# Side-chain swaps in a minibinder against a DUF2000 protein

The starting design was a helical minibinder of 63 residues, modelled with its first and third helices lying against a DUF2000 domain-containing protein from Actinomycetes.

Target sequence: MQKTYKTRPRADRQSHSMSTESMGTESANKSESKGRGGSEGESAGSPAQGAGPAPGTRFDTKIAVLLRDDLETWQRLNVTAFLVSGLGPQVPEVVGEPYEDADGVGYLPMFRQPVLIFEGTKETLKAAHTRALSRALPRALFTRDLFATGNDHDNRAAVRAVPTTDLDLVGLAVYGPRNAVDKTFKGARMHP

Starting binder: DELEQLFMKLIDAYEAAGLSNDEQYRAAKAVLSEEDYEDYVEWKAELDEQLAEWDARDARYFD

Co-folded model of the target and the binder:
């Protein structure tokens, strides 16, 4: 791991806690998008040119990452990379075609749509986690414990040892319809 | 928290019912206490502002 830069301390730490009323609410969650394989352009009525969407085209889905605001710069970079790594295999339609340079050298494909990066407090992450579960969105997590583990097996064991409500999240990635992803991340800030 | 979960559930239901923004406020006022409605208004306004900000940024991502 490379040495990182100093970051500013978190300044904002408020919690709001109140009993809920279940009057007239429905836990209807219609925004479920299963990842579907497809390298076709998925734009609604936009032309498909054998490449990705036309400039300025908005995607119907979002890949979004929420990072804990007390992470060092290197941690933010590393956590982001880990969080999105499973999305390609699980949601192949978000991965584009391989790259090639002017000399014909080939390179691995990457996401064909943006990854939006946000930051927030421990409370923001907890709320987003709850909403992602409630909305059944595909999700990846990174807990603080994972900085202290030494291999993939121990990573999974560290997560398995902690109940959902007690996870010390430092990162969360979600994928799904725009509206659902945005609502999941309410209260977060776009990462500077 | 539980109050924010309630607000989100209401907003989801109102959107599924096709209510306009004004209709959503009226519907929420009819079912929430005055205190909770004041919180709902502030919370929803913050949500709407964030969504608009993020939507505008997304529209410029490839430009």
């Amino acid at each position: 791991m490379q040495k990182t830069y100093k970051t500013r301390p978190r300044a904002d730490r408020q919690s709001h806690s109140m009993s809920t009323e279940s009057m007239g609410t429905e836990s209807a969650n219609k925004s479920e998008s299963k990842g579907r394989g497809g390298s076709e352009g998925e734009s609604a009525g936009s032309p498909a040119q054998g490449a990705g969407p036309a400039p300025g085209t908005r995607f119907d889905t979002k890949i979004a990452v929420l990072l804990r605001d007390d992470l060092e710069t290197w941690q933010r970079l590393n956590v982001t990379a880990f969080l999105v790594s499973g999305l390609g295999p699980q949601v192949p339609e978000v991965v584009g075609e391989p790259y090639e340079d002017a000399d014909g050298v080939g390179y691995l494909p990457m996401f064909r749509q943006p990854v939006l990066i946000f930051e927030g407090t421990k409370e923001t992450l907890k709320a987003a986690h709850t909403r992602a579960l409630s909305r059944a969105l595909p999700r990846a997590l990174f807990t603080r414990d994972l900085f202290a583990t030494g291999n993939d097996h121990d990573n999974r064991a560290a997560v398995r040892a902690v109940p959902t409500t007690d996870l010390d999240l430092v990162g969360l990635a979600v994928y799904g319809p725009r509206n659902a992803v945005d609502k999941t991340f309410k209260g977060a800030r776009m990462h500077p | 928290d539980e109050l924010e979960q309630l607000f989100m559930k209401l907003i989801d239901a109102y959107e599924a019912a096709g209510l306009s923004n004004d209709e959503q406020y009226r519907a929420a006022k009819a079912v929430l206490s005055e205190e909770d409605y004041e919180d709902y208004v502030e919370w929803k306004a913050e949500l709407d502002e964030q969504l608009a900000e993020w939507d505008a940024r997304d529209a410029r991502y490839f430009d």

All the structures and binding outcomes described here were computed, and none was measured.

On binder helix 1, E4, D12 and E15 formed salt bridges with a basic patch made of target R131, R135 and K183, with binder M8 packed among them. On helix 3, W43, E46 and L47 gathered around target K186, while binder W54 rested on target F118, D182, F185 and M190. Farther along, binder D55 and D58 met more basic side chains, and Y61 and F62 lay against target loops.

1. With M8->W and E53->M, the binder was predicted to hold the target less tightly. Binder M8 had packed against target R131 and K183, and binder E53 against target M190. The mutant could not be placed reliably, so its contacts offered no explanation and neither swap could be singled out. The starting design remained the running best.

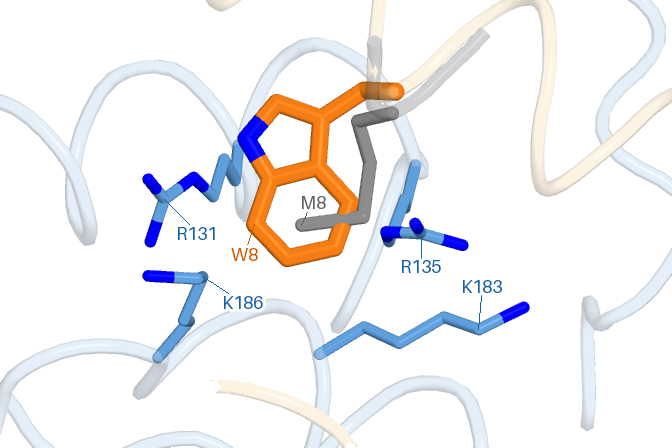
M8->W overlaid on the earlier pose, with the old side chain in gray, the new one in orange, and target R131, R135, K183 and K186 in blue. Only one of the repeated predictions is pictured each time, with dashes for its possible hydrogen bonds; the description keeps to bonds found in a majority of the models.

2. Incorporating E4->D boosted predicted affinity, and this mutant became the running best. The helix 1 acid kept its salt bridge to target R131 with a side chain shorter by a methylene. The binder also shifted, bringing its I11 against target K183. The shorter reach may have drawn the helix into closer packing with the basic patch.

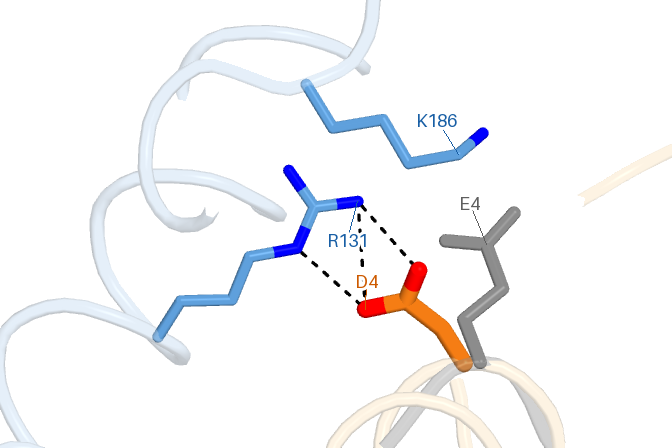
E4->D beside target R131 and K186, with the old binder overlaid on the new pose.

3. As a variant of the running best, L47->E was a far weaker binder in the model and was dropped. The leucine on helix 3 had packed against target K186. An acid beside a lysine might seem a natural match, but no dependable pose emerged. Probably the site needed nonpolar contact with the lysine's hydrocarbon stem, especially as binder E46 already paired with its charge.

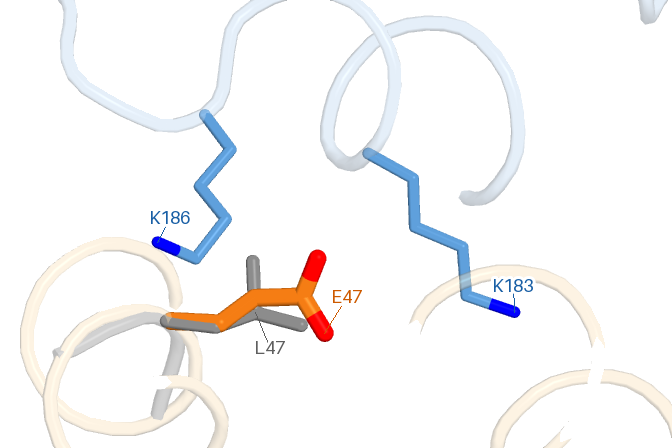
L47->E overlaid on the earlier pose, near target K183 and K186.

4. For F62->Y, predicted binding was essentially flat, and the running best stood. Near the end of helix 3, binder F62 had packed against target G56, T57 and F59, with a main-chain hydrogen bond to that glycine. In a shifted pose, the tyrosine lay against target R58, F59 and P114, apparently trading one set of loop contacts for a comparable one.

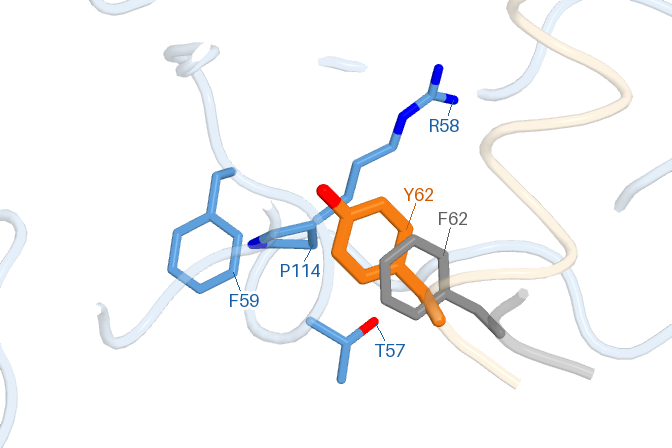
F62->Y with target T57, R58, F59 and P114, the old binder overlaid on the new pose.

5. With Y61->F and F62->Y, the modelled binder held on about as tightly, and the pair was not kept. Binder Y61 had no persistent contact in the running best, and its replacement only grazed target L116. Binder Y62 packed against target G56, F59 and P114 without the earlier main-chain hydrogen bond. These loops seemed to accept either aromatic ring.

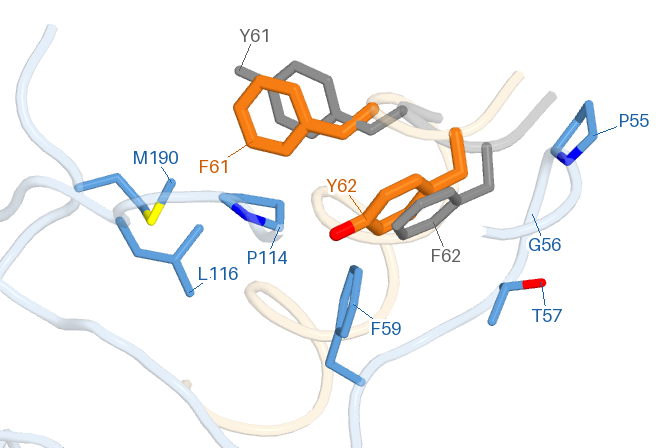
Y61->F and F62->Y among target P55, G56, T57, F59, P114, L116 and M190.

6. Incorporating R57->Y and F62->Y raised computed affinity, and both swaps were carried forward. Binder Y57, on helix 3, packed against target M190 as the arginine had. Binder Y62 lay along the target loop from G56 to F59 and hydrogen-bonded to the backbone of target F59. Since F62->Y alone had been neutral, the gain pointed to R57->Y, by itself or in concert with it. A ring plausibly suited the methionine better, and it also removed positive charge near a basic surface.

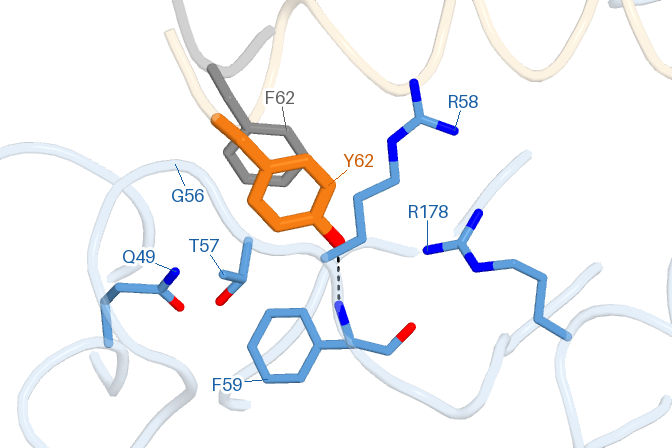
F62->Y with target Q49, G56, T57, R58, F59 and R178.

7. The mutant carrying M8->Q and D58->Q was predicted to be a much weaker binder and was discarded. Binder M8 had packed against target R131, K183 and K186, whereas glutamine kept the R131 contact and hydrogen-bonded to target R135 and the K183 backbone. Binder D58 had formed salt bridges with target K62 and R178, which gave way to a hydrogen bond with K62 and packing against target L116. The pose moved, and binder D55 lost its hold on target R58. The new hydrogen bonds apparently could not repay the lost packing and charge pairing.

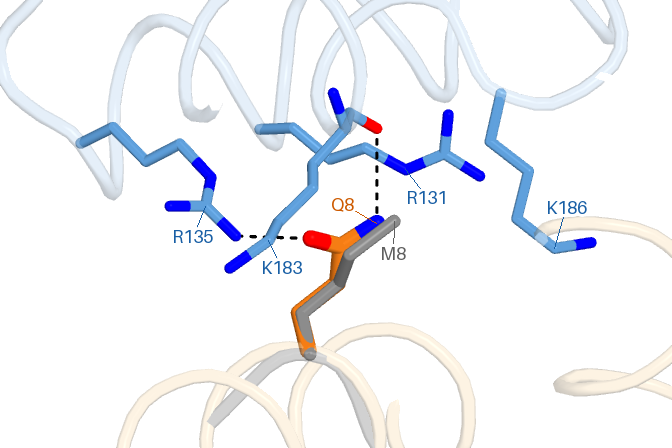
M8->Q with target R131, R135, K183 and K186, the old binder overlaid on the new pose.

8. For E15->K, Q50->V and E53->D together, predicted binding was sharply down, and none was kept. Binder E15 had paired with target K183, binder Q50 had hydrogen-bonded to the backbone of target G187, and binder E53 had touched target M190. There was no trustworthy pose to inspect. On chemical grounds, lysine could have been repelled by the basic patch and valine could not supply the side-chain hydrogen bond, but the effects were not separable.

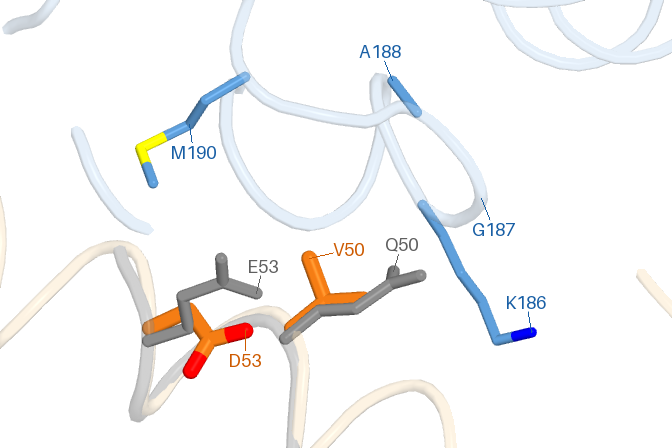
Q50->V and E53->D overlaid on the earlier pose, near target K186, G187, A188 and M190.

9. With M8->F, W54->I and D55->R, the binder was predicted to bind more tightly, and all three swaps entered the running best. Binder F8 kept the methionine's packing partners, while I54 retained only target F118 from the tryptophan's broad footprint. Binder D55 had paired with target R58 but sat near the like charge of target D182. Arginine instead formed a salt bridge with D182, hydrogen-bonded to target N179 and packed against target R178 despite their shared charge. As the pose shifted, binder E15 reached target N179, binder Q50 gained target K186 and the F185 backbone, and binder Y62 left target T57 and R58. Turning repulsion into attraction at target D182 was a plausible contributor, though no swap was tested alone.

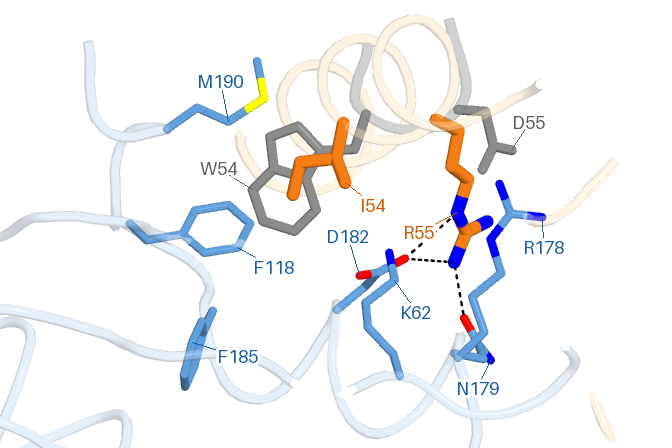
W54->I and D55->R with target K62, F118, R178, N179, D182, F185 and M190.

10. Incorporating D4->N, E15->Y and Y62->A greatly reduced expected affinity, so the running best stayed. The helix 1 swaps removed the acids that paired with target R131 and K183. Alanine removed a ring that by now lay against target F59, T61, K62 and R178. The mutant had no well-defined placement, and losses at either end of the interface could have been responsible.

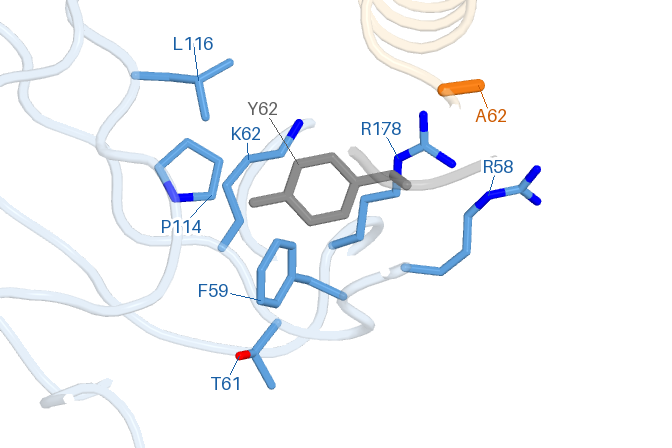
Y62->A overlaid on the earlier pose, with target R58, F59, T61, K62, P114, L116 and R178.

11. As a variant of the running best, W43->E was about equally effective in the model and was not adopted. Like the tryptophan, the glutamate on helix 3 packed against target K186, and it added a salt bridge to that lysine. The ion pair may only have offset the loss of the ring and the cost of taking water away from the charges.

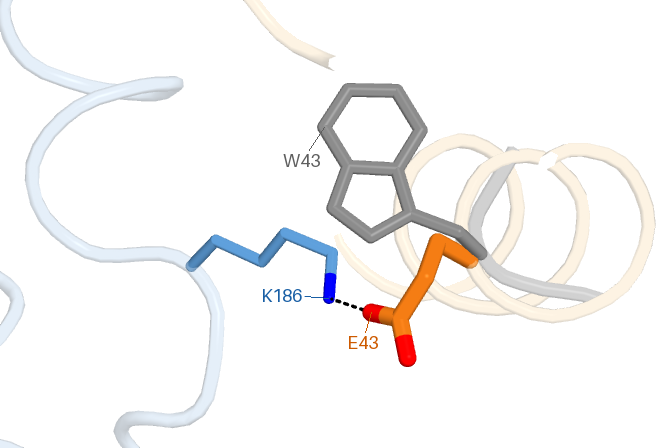
W43->E beside target K186.

12. For W43->F, computed binding was roughly level, and the tryptophan stayed. The smaller ring still rested against target K186. Together with the glutamate result, this suggested that binder position 43 had no particular need for an indole, since quite different side chains could supply the contact.

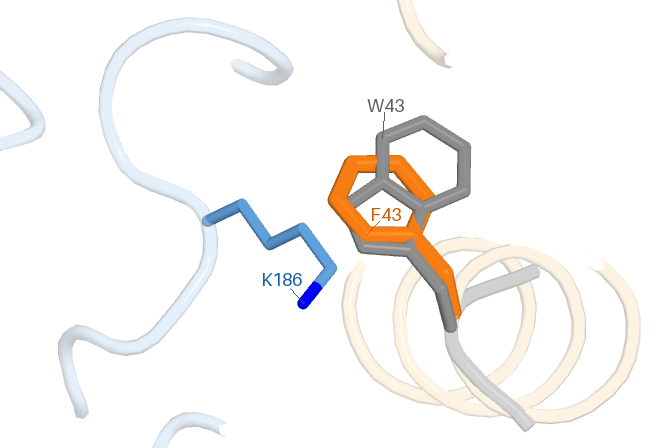
W43->F beside target K186, with the old binder overlaid on the new pose.

13. With Q5->D, I54->Y and D58->Q, the binder was predicted to bind far less tightly, and the swaps were rejected. Position 5 on helix 1 only brushed the target, at T130 before and S134 after. Binder Y54 kept target F118 and added target D182, M190 and a hydrogen bond to the A188 backbone. Binder Q58 again lacked the salt bridges to target K62 and R178. In the shifted pose, binder Q50 lost its bond to target A188, and binder Y62 its packing against target T61. D58->Q was a natural suspect, being shared with mutant 7, but it was never isolated.

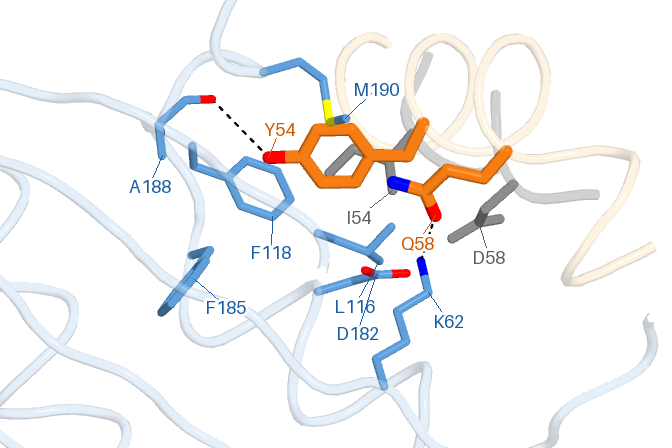
I54->Y and D58->Q with target K62, L116, F118, D182, F185, A188 and M190.

14. Incorporating L47->Y reduced modelled affinity, and leucine was retained. Tyrosine kept the contact with target K186 and reached target K183 too. The binder moved, gaining backbone hydrogen bonds from its A59 and R60 to target R58 and from its D63 to target R178, while its E15 lost the bond to target N179. These contacts did not readily explain the decline, though the larger, more polar side chain may have seated the helices less well.

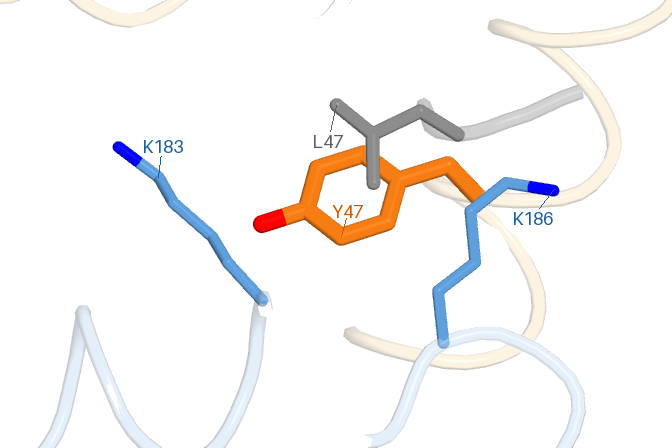
L47->Y with target K183 and K186.

15. The mutant combining D12->E and I54->T was a far weaker predicted binder and was set aside. The longer acid on helix 1 kept the salt bridges to target R135 and K183. Threonine lost the isoleucine's packing against target F118 and only skimmed target K62 and D182. The pose changed, adding backbone hydrogen bonds near the binder's C-terminus but breaking those from binder E15 to target N179 and binder Y62 to target T61. Lost hydrophobic contact seemed the likelier cause, although D12->E could not be cleared.

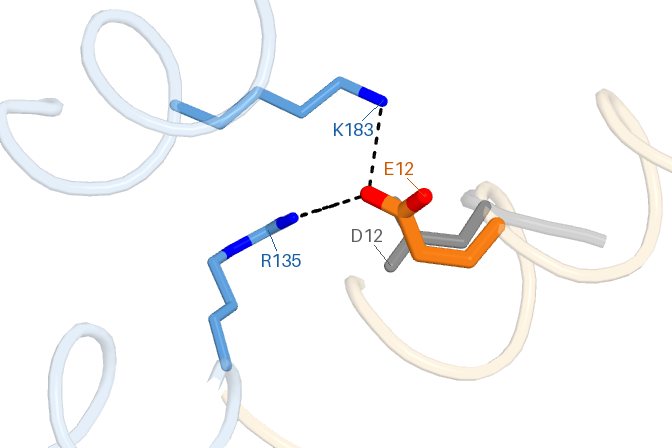
D12->E with target R135 and K183.

16. For Y61->F, predicted binding was about unchanged, and the running best was kept. By this stage binder Y61 packed against target F59 and P114 and shared a main-chain hydrogen bond with F59. Phenylalanine preserved all of this, suggesting that the hydroxyl contributed little.

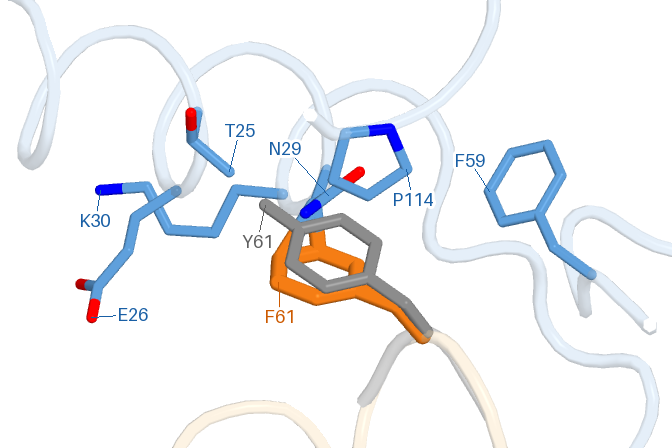
Y61->F with target T25, E26, N29, K30, F59 and P114, the old binder overlaid on the new pose.

17. With D4->A and E46->K, the binder was expected to bind less tightly, and neither swap was kept. Binder D4 on helix 1 had formed a salt bridge with target R131, and binder E46 on helix 3 with target K186. Neither replacement made a lasting contact, and the pose shifted. The result was consistent with a basic surface preferring acidic partners, without showing which acid mattered more.

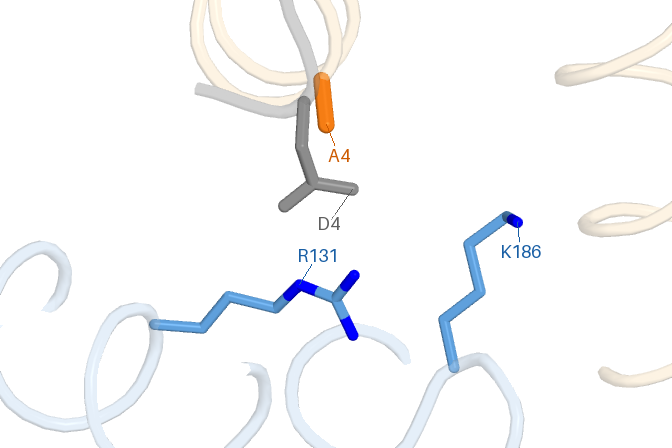
D4->A with target R131 and K186.

The best design overall was mutant 9, which carried E4->D, M8->F, W54->I, D55->R, R57->Y and F62->Y. It was predicted to bind far better than the starting design, and its interface was modelled with confidence.

Final binder: DELDQLFFKLIDAYEAAGLSNDEQYRAAKAVLSEEDYEDYVEWKAELDEQLAEIRAYDARYYD

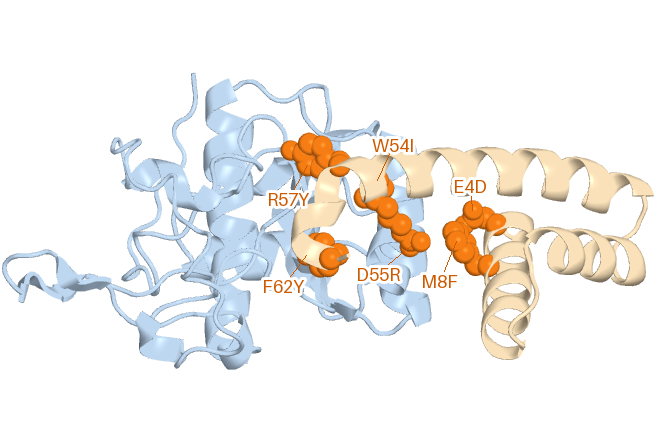
The whole final complex, with the target in pale blue, the binder in pale orange and the side chains that differ from the start as orange spheres.

Against this largely basic site, the predictions favored acids at binder positions 4, 12 and 15, facing target R131, R135 and K183, with aspartate preferred to glutamate at 4. They also favored acids at binder 46, facing target K186, and at binder 58, facing target K62 and R178. The exception was binder 55, where the best design offered arginine to target D182. Much of this evidence came from combined swaps, so it supported the pattern more firmly than any single position.

Between the charges, the favored binder had phenylalanine at 8 and leucine at 47 against the target's long basic side chains, isoleucine at 54 against target F118, and glutamine at 50 to bond with the target backbone. It placed tyrosine at 57 against target L116 and M190, and aromatic rings at 61 and 62 around target F59. Either phenylalanine or tyrosine served at those last positions, and binder 43 was also tolerant. The predictions argued against neutralizing or reversing the acids retained at the interface, against glutamate or tyrosine at 47, and against combinations that traded nonpolar packing at 8 or 54 for polar side chains, even when new hydrogen bonds appeared.